# Replacing side chains on a minibinder for a fungal TUDOR domain

A lone tyrosine is the only aromatic residue at this site, where strands meet a glycine-rich loop. It belongs to the target, the Hypervirulence associated protein TUDOR domain-containing protein from Agaricomycetes.

Target sequence: MSSNQFSVGDRVEYQGIGGGNVENSTTHGEVTGIVQSKQEANEAGVQANASKDDPRYVIRNDNTGKETAYKPQNIKGVEGSD

Starting minibinder, 79 residues: SSLLKKELEKAILEIEEWNPDPFDVEIIFEQFEKKYPEEFKKILSDKNKKKILKIADKVTPKNVEEAKNEIKKVFKEIQ

Folding the sequences together gives this model.
Amino acid sequence: MSSNQFSVGDRVEYQGIGGGNVENSTTHGEVTGIVQSKQEANEAGVQANASKDDPRYVIRNDNTGKETAYKPQNIKGVEGSD
Amino acid sequence: SSLLKKELEKAILEIEEWNPDPFDVEIIFEQFEKKYPEEFKKILSDKNKKKILKIADKVTPKNVEEAKNEIKKVFKEIQ
């Protein structure tokens, strides 16, 4: 049983940074990593101020192919979880 | 126009943790276009949008400051 909200390999719908009241502010991708420190983020090639209590999810965007770090709150759903 | 240009530049440079994907930048473009449709079209050509998105696509922890400076150069070119 996983204690993480999301796992590597999950396909997710997520909101881009600052996407609040904008209708087309969500996109889709695959979780490729979980980082719990700035050093882990750097090793994964992403920018994030992560910590053990404040992790970031590395997500590869389906459209751009770029891996970028996001907070758990940006992830709106796991595809196939319903 | 000059104020809107500065506000757009600021919004891009202040993306949280400066961890941009081109999608995150496109959201900012859409927000400004929605709020200021006439002025936004005058400020930001398709050419300049593509330049900014390409810079965002290449950002890594190793090049953050260089990438920010390249964004600033694009905005200096906007009249």

Every structure and outcome here is computed by modelling and comparing complexes, and none is measured. All replacements are in the binder. Each candidate is made from the parent, the best design so far, and its replacements carry forward only if it outranks that parent.

## 1. Positions 19 and 59

Should I prioritize asparagine 19 to glutamine with valine 59 to threonine? Both sit in loops. Asn19 touches target Gln47 and Thr68 and hydrogen-bonds to the target's Ala69 backbone, while Val59's backbone bonds to target Lys66.

No, predicted binding falls. The new residues keep the same contacts, which leaves the decline unexplained.

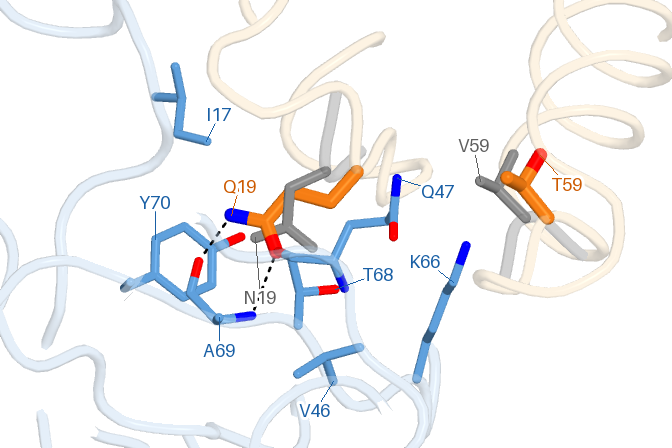
Asparagine 19 to glutamine and valine 59 to threonine, with old side chains gray, new ones orange, and target residues including Gln47, Lys66 and Ala69 blue. In every panel, a dashed line is a polar contact in that particular model; the text counts only contacts that most of the models share.

## 2. Positions 19 and 57

Is the effect of asparagine 19 to tyrosine with aspartate 57 to threonine positive, negative or null? Asn19 bonds to target Ala69, and Asp57, in helix 4, grazes target Thr64 and Lys66.

Strongly negative for predicted affinity. No reliable complex emerges, perhaps because a ring cannot stand in for a short amide against the target's backbone.

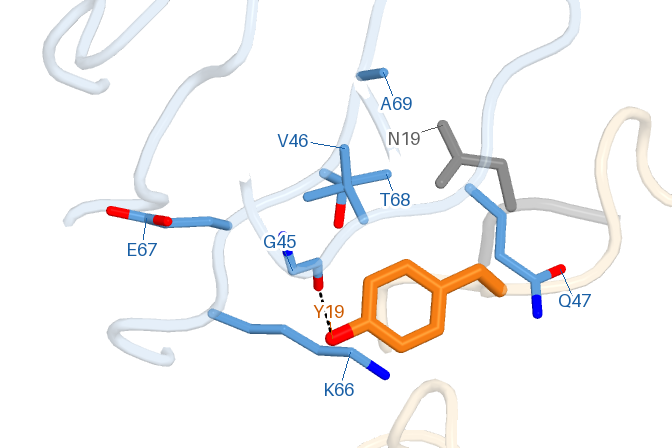
Asparagine 19 to tyrosine, near target Gln47, Thr68 and Ala69.

## 3. Positions 56 and 59

Should alanine 56 to tryptophan with valine 59 to alanine be avoided? Ala56, in helix 4, and Val59 both offer their backbone to target Lys66.

Yes, modelled binding drops sharply, and the binder's placement becomes uncertain. Changing side-chain sizes may distort the backbone that receives the lysine.

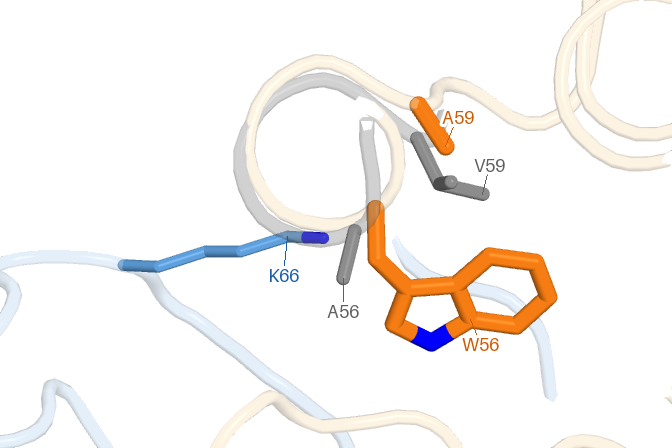
Alanine 56 to tryptophan and valine 59 to alanine, overlaid on the parent's pose beside target Lys66.

## 4. Positions 17 and 61

Is glutamate 17 to tyrosine with proline 61 to alanine harmful or helpful? Glu17, in helix 1, forms a salt bridge with target Arg56 and contacts target Ala48 and Asn49. Loop residue Pro61 rests against target Asn42, Gly45 and Val46.

Very harmful in the prediction, which settles on no clear arrangement. Lost charge or a looser loop could be responsible.

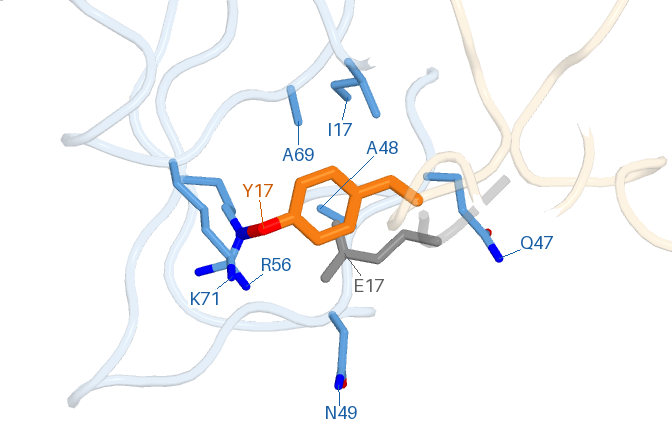
Glutamate 17 to tyrosine, near target Ala48, Asn49 and Arg56.

## 5. Positions 23 and 30

Should I prioritize phenylalanine 23 to tyrosine with glutamate 30 to glycine? Both lie in helix 2, where Phe23 covers target Gly16, Ser25, Thr26 and Thr27, and Glu30 brushes target Val22.

No, expected binding falls. Tyr23 hydrogen-bonds to the target's Thr26 backbone but leaves target Gly16, and Gly30 makes no lasting contact. Binder Asp21 gains packing against target Thr64, while binder Ile15 loses target Ile17. The hydroxyl may shift the ring, or glycine may weaken the helix.

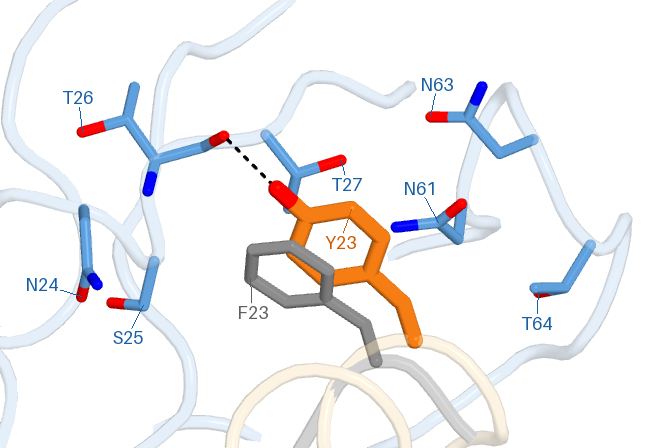
Phenylalanine 23 to tyrosine, near target Ser25, Thr26 and Thr27.

## 6. Positions 17 and 24

Is the effect of glutamate 17 to glycine with aspartate 24 to histidine positive, negative or null? Glu17 pairs with target Arg56. Asp24, in helix 2, hydrogen-bonds to the target's Tyr70 and Ile17 backbone.

Strongly negative, with no dependable complex predicted. A compact carboxylate can accept bonds from a hydroxyl and a backbone amide together, an arrangement histidine probably cannot copy here.

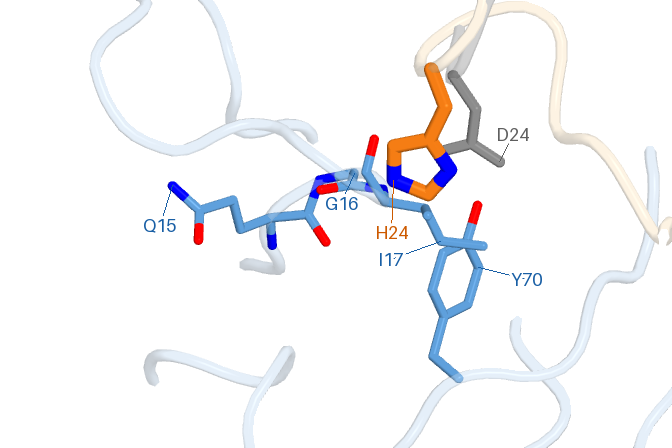
Aspartate 24 to histidine, overlaid on the parent's pose near target Ile17 and Tyr70.

## 7. Positions 17 and 58

Should glutamate 17 to lysine with lysine 58 to arginine be avoided? Glu17 faces target Arg56, while Lys58, in helix 4, skims target Lys66.

Yes, predicted binding drops steeply and the docking is unresolved. Losing the acid near an arginine may matter, though the second replacement could contribute.

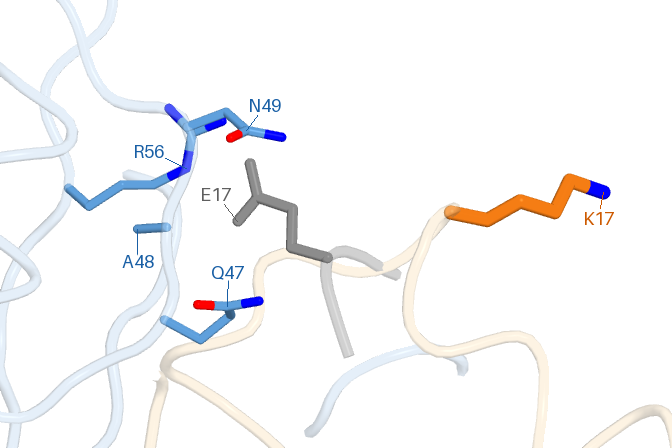
Glutamate 17 to lysine, overlaid on the parent's pose near target Asn49 and Arg56.

## 8. Positions 17 and 19

Is glutamate 17 to leucine with asparagine 19 to serine harmful or helpful? The original side chains bond to the target's backbone at Asn49 and Ala69, respectively.

Very harmful to the modelled complex, whose geometry becomes doubtful. Leucine's side chain cannot hydrogen-bond, and serine may be too short to substitute.

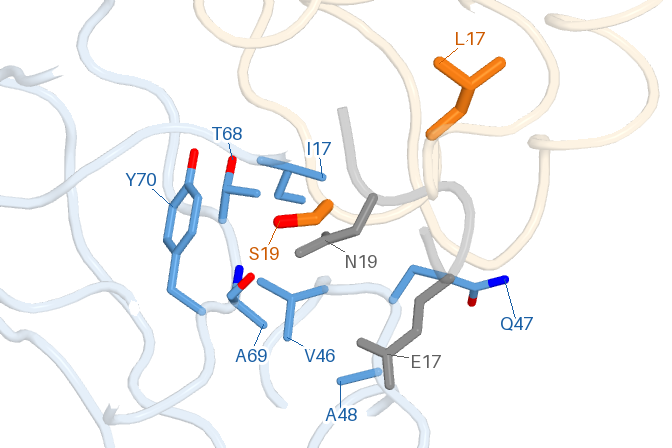
Glutamate 17 to leucine and asparagine 19 to serine, overlaid on the parent's pose near target Ala48 and Ala69.

## 9. Positions 24 and 30

Should I prioritize aspartate 24 to tyrosine with glutamate 30 to valine? Asp24 links target Ile17 and Tyr70, whereas Glu30 hardly reaches target Val22.

No, computed binding falls a long way, leaving no trustworthy contacts. Losing the small acid seems the likelier cause, although valine also suits helices poorly.

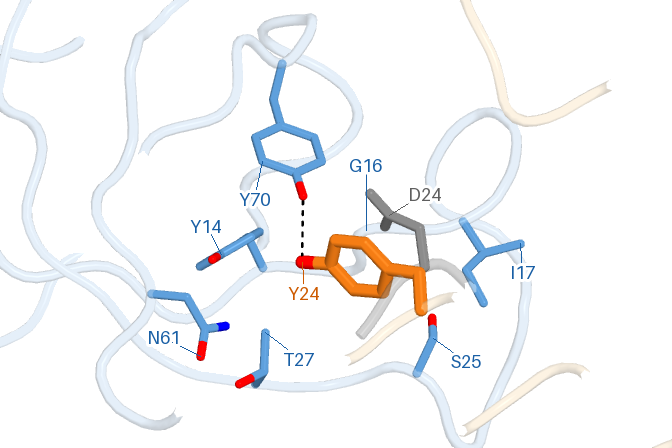
Aspartate 24 to tyrosine, near target Gly16, Ile17 and Tyr70.

## 10. Positions 19 and 24

Is the effect of asparagine 19 to glycine with aspartate 24 to histidine positive, negative or null? Asn19 and Asp24 bond to neighbouring target residues, Ala69 and Tyr70.

Strongly negative for predicted affinity. The binder finds no definite position, plausibly because both polar anchors disappear together.

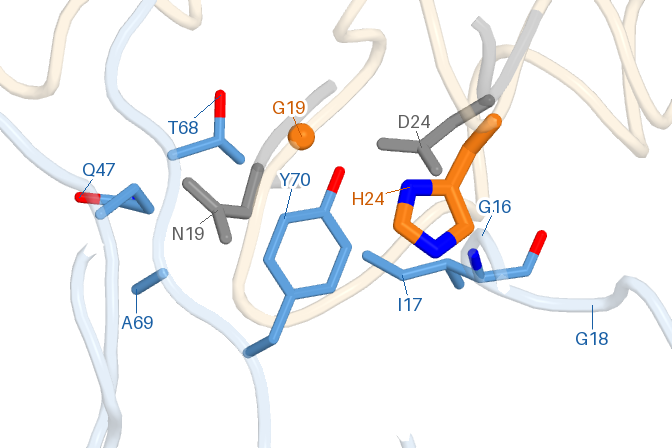
Asparagine 19 to glycine and aspartate 24 to histidine, overlaid on the parent's pose near target Ala69 and Tyr70.

## 11. Positions 18 and 23

Should tryptophan 18 to glycine with phenylalanine 23 to aspartate be avoided? Trp18, in helix 1, lightly touches target Gln47, and Phe23 lies across target Gly16 and Ser25 through Thr27.

Yes, expected binding drops greatly, with no convincing fit. Aspartate probably cannot cover these small residues as a flat ring does, and removing tryptophan may destabilize the binder.

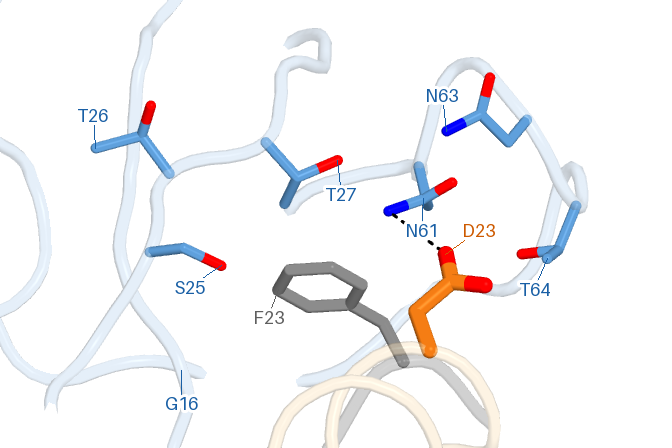
Phenylalanine 23 to aspartate, near target Gly16, Ser25 and Thr27.

## 12. Positions 21 and 59

Is aspartate 21 to phenylalanine with valine 59 to aspartate harmful or helpful? Loop residue Asp21 hydrogen-bonds to target Thr64, and Val59's backbone meets target Lys66.

Very harmful, by prediction, and the new contacts cannot be read reliably. Phenylalanine cannot keep the threonine bond, and the new charge may disturb the other loop.

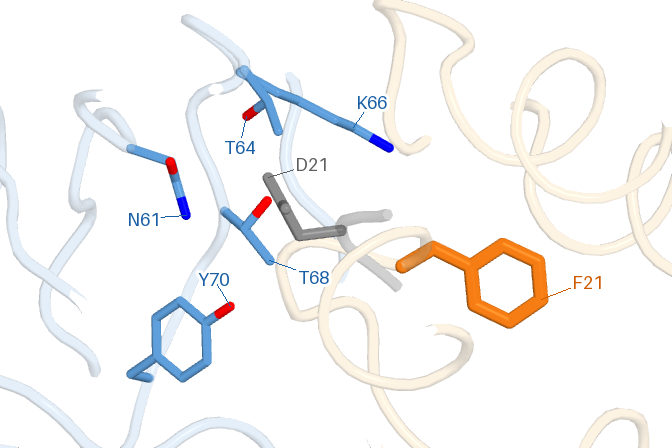
Aspartate 21 to phenylalanine, overlaid on the parent's pose near target Thr64 and Lys66.

## 13. Positions 17 and 23

Should I prioritize glutamate 17 to methionine with phenylalanine 23 to leucine? Glu17 pairs with target Arg56, and Phe23 covers the patch around target Thr26.

No, predicted binding falls sharply and no clear complex forms. Hydrophobicity alone may not replace the ring, but the lost glutamate confounds that reading.

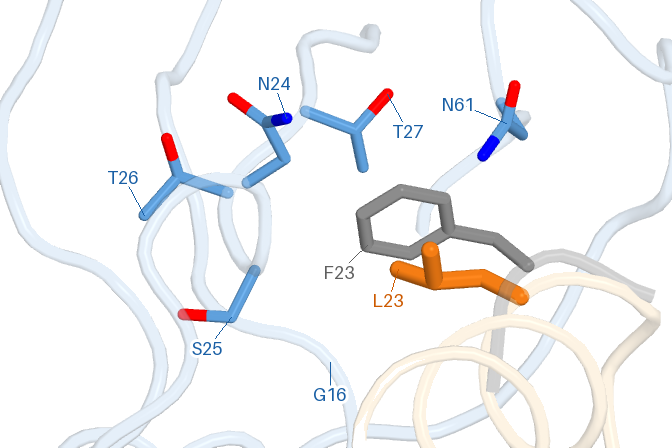
Phenylalanine 23 to leucine, overlaid on the parent's pose near target Ser25, Thr26 and Thr27.

## 14. Positions 16 and 27

Is the effect of glutamate 16 to alanine with isoleucine 27 to leucine positive, negative or null? Glu16, in helix 1, forms a salt bridge with target Lys71. Ile27, in helix 2, lies against target Gly16, Gly19 and Ser25.

Positive for predicted affinity, so this candidate becomes the parent. Ala16 has no persistent contact, and Leu27 keeps isoleucine's partners. Binder Trp18 now rests on target Gln47, and binder Asn19 bonds to the target's Glu67 backbone and, through its own backbone, to target Thr68.

Binder Glu17 loses its contacts with target Ala48, Asn49 and Arg56, so that salt bridge appears dispensable here. Leucine may fit the glycine-rich loop better, or alanine may let helix 1 resettle.

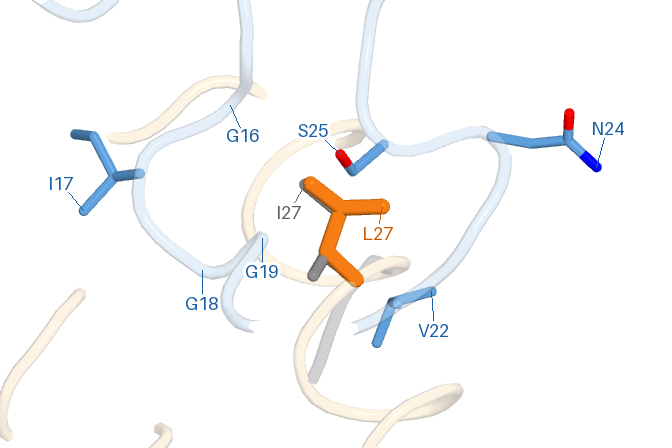
Isoleucine 27 to leucine, near target Gly16, Gly19 and Ser25.

## 15. Positions 19 and 60

Should asparagine 19 to glycine with threonine 60 to glycine be avoided? Asn19 now bonds to target Glu67 and Thr68, while loop residue Thr60 has no regular target partner.

Yes, modelled binding drops heavily and the placement is uncertain. The glycines remove a side-chain amide and may leave both loops too flexible.

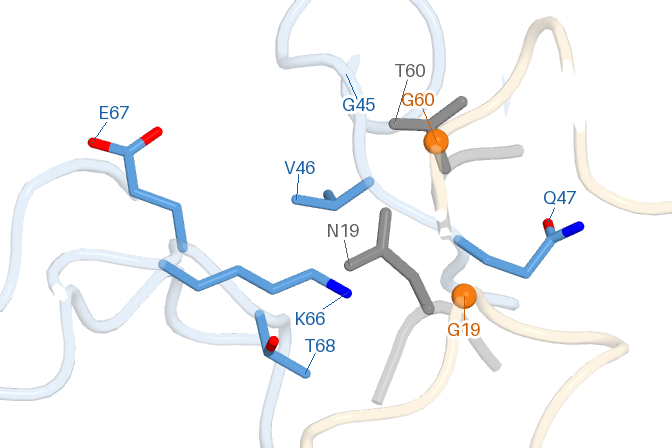
Asparagine 19 to glycine and threonine 60 to glycine, overlaid on the parent's pose near target Glu67 and Thr68.

## 16. Positions 19 and 20

Is asparagine 19 to glutamine with proline 20 to asparagine harmful or helpful? Asn19 holds target Glu67 and Thr68, and the adjoining Pro20 backbone bonds to target Lys66.

Very harmful, with no credible arrangement predicted. Glutamine accompanies a smaller decline in candidate 1, so losing proline's rigidity may add damage, though the parents differ.

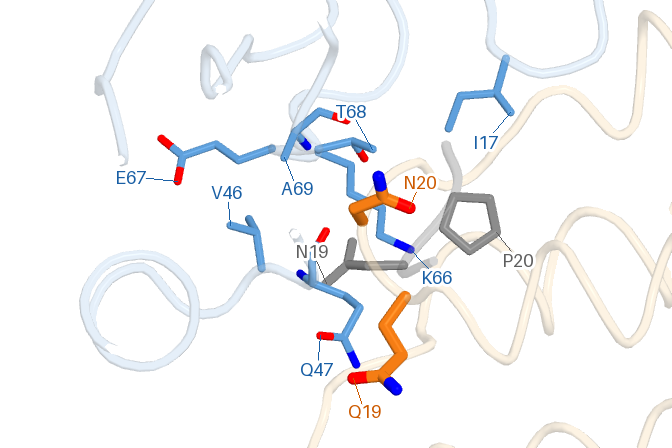
Asparagine 19 to glutamine and proline 20 to asparagine, overlaid on the parent's pose near target Lys66, Glu67 and Thr68.

## 17. Positions 19 and 57

Should I prioritize asparagine 19 to arginine with aspartate 57 to asparagine? Asn19 bonds along the target strand at Glu67 and Thr68, and Asp57 grazes target Thr64 and Lys66.

No, expected binding falls steeply, without a settled interface. Arginine probably cannot reproduce asparagine's short-range bonding, and neutralizing an acid near lysine may also cost something.

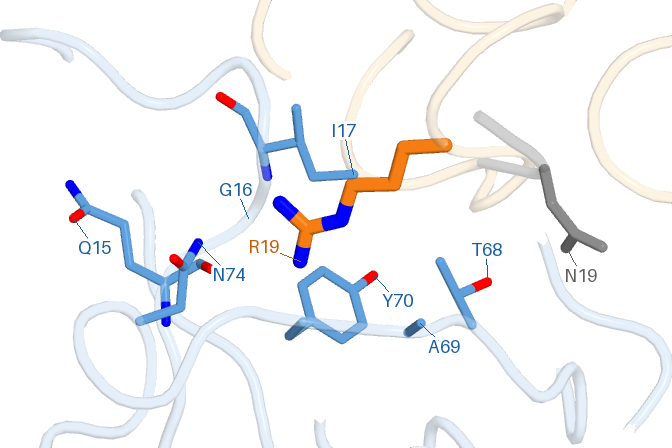
Asparagine 19 to arginine, near target Thr68, Ala69 and Tyr70.

## 18. Positions 31 and 57

Is the effect of glutamine 31 to arginine with aspartate 57 to glutamate positive, negative or null? Gln31, in helix 2, bonds to the backbone of target Gly18 and Gly19 and touches target Val22. Asp57 skims target Thr64 and Lys66.

Positive for predicted affinity, and both replacements are kept. Arg31 bonds to the target's Gly18 backbone and lies against its Gly19, while binder Ile28 gains contact with target Gly18. Glu57 stays peripheral. Arginine may suit the loop's exposed carbonyls, but neither replacement is tested alone.

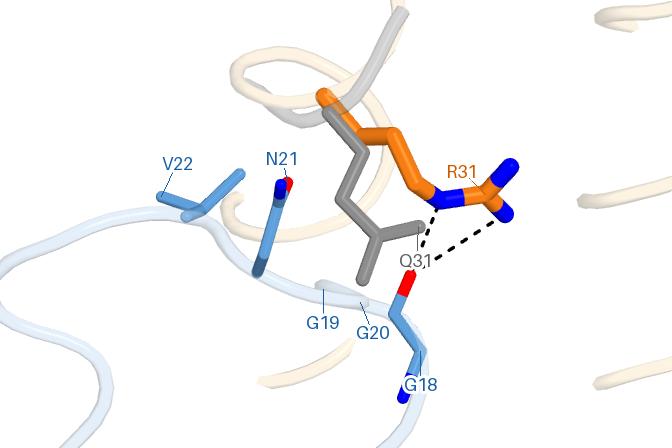
Glutamine 31 to arginine, near target Gly18, Gly19 and Val22.

## What the target wants

Candidate 18 is the best design, predicted to bind far better than the start. It carries glutamate 16 to alanine, isoleucine 27 to leucine, glutamine 31 to arginine and aspartate 57 to glutamate.

Final sequence: SSLLKKELEKAILEIAEWNPDPFDVELIFERFEKKYPEEFKKILSDKNKKKILKIAEKVTPKNVEEAKNEIKKVFKEIQ

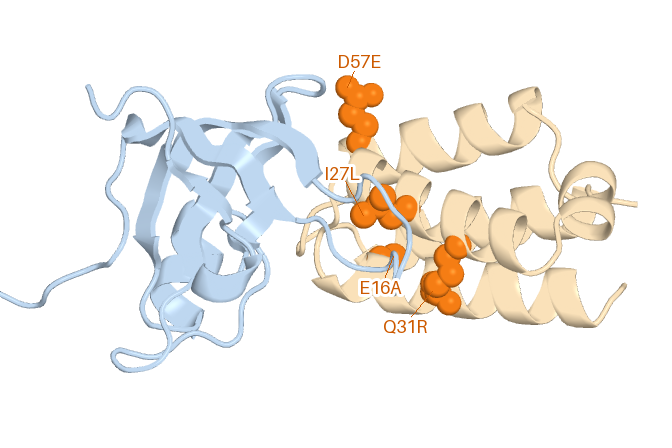
The final complex, with the target pale blue, the binder pale orange and side chains differing from the start as orange spheres.

Because replacements come in pairs, preferences at single positions are inferences. On binder helix 2, the predictions favor a flat, nonpolar ring at 23 over target Ser25 through Thr27, and a small acid at 24 between target Ile17 and Tyr70. Along the target's glycine-rich loop, they favor binder Leu27 and Arg31, alongside Ala16 and Glu57 elsewhere.

In the binder's loops, they favor asparagine's short amide at 19, proline at 20 and aspartate at 21, facing target Thr64 through Thr68. The backbone at binder positions 20, 56 and 59 should stay placed to receive target Lys66.

The predictions disfavor longer or shorter side chains at 19, rings at 21 or 24, and new glycines around the interface. Binder Glu17 is also safest left alone: its contacts are absent from the best design, yet every candidate replacing it ranks far worse.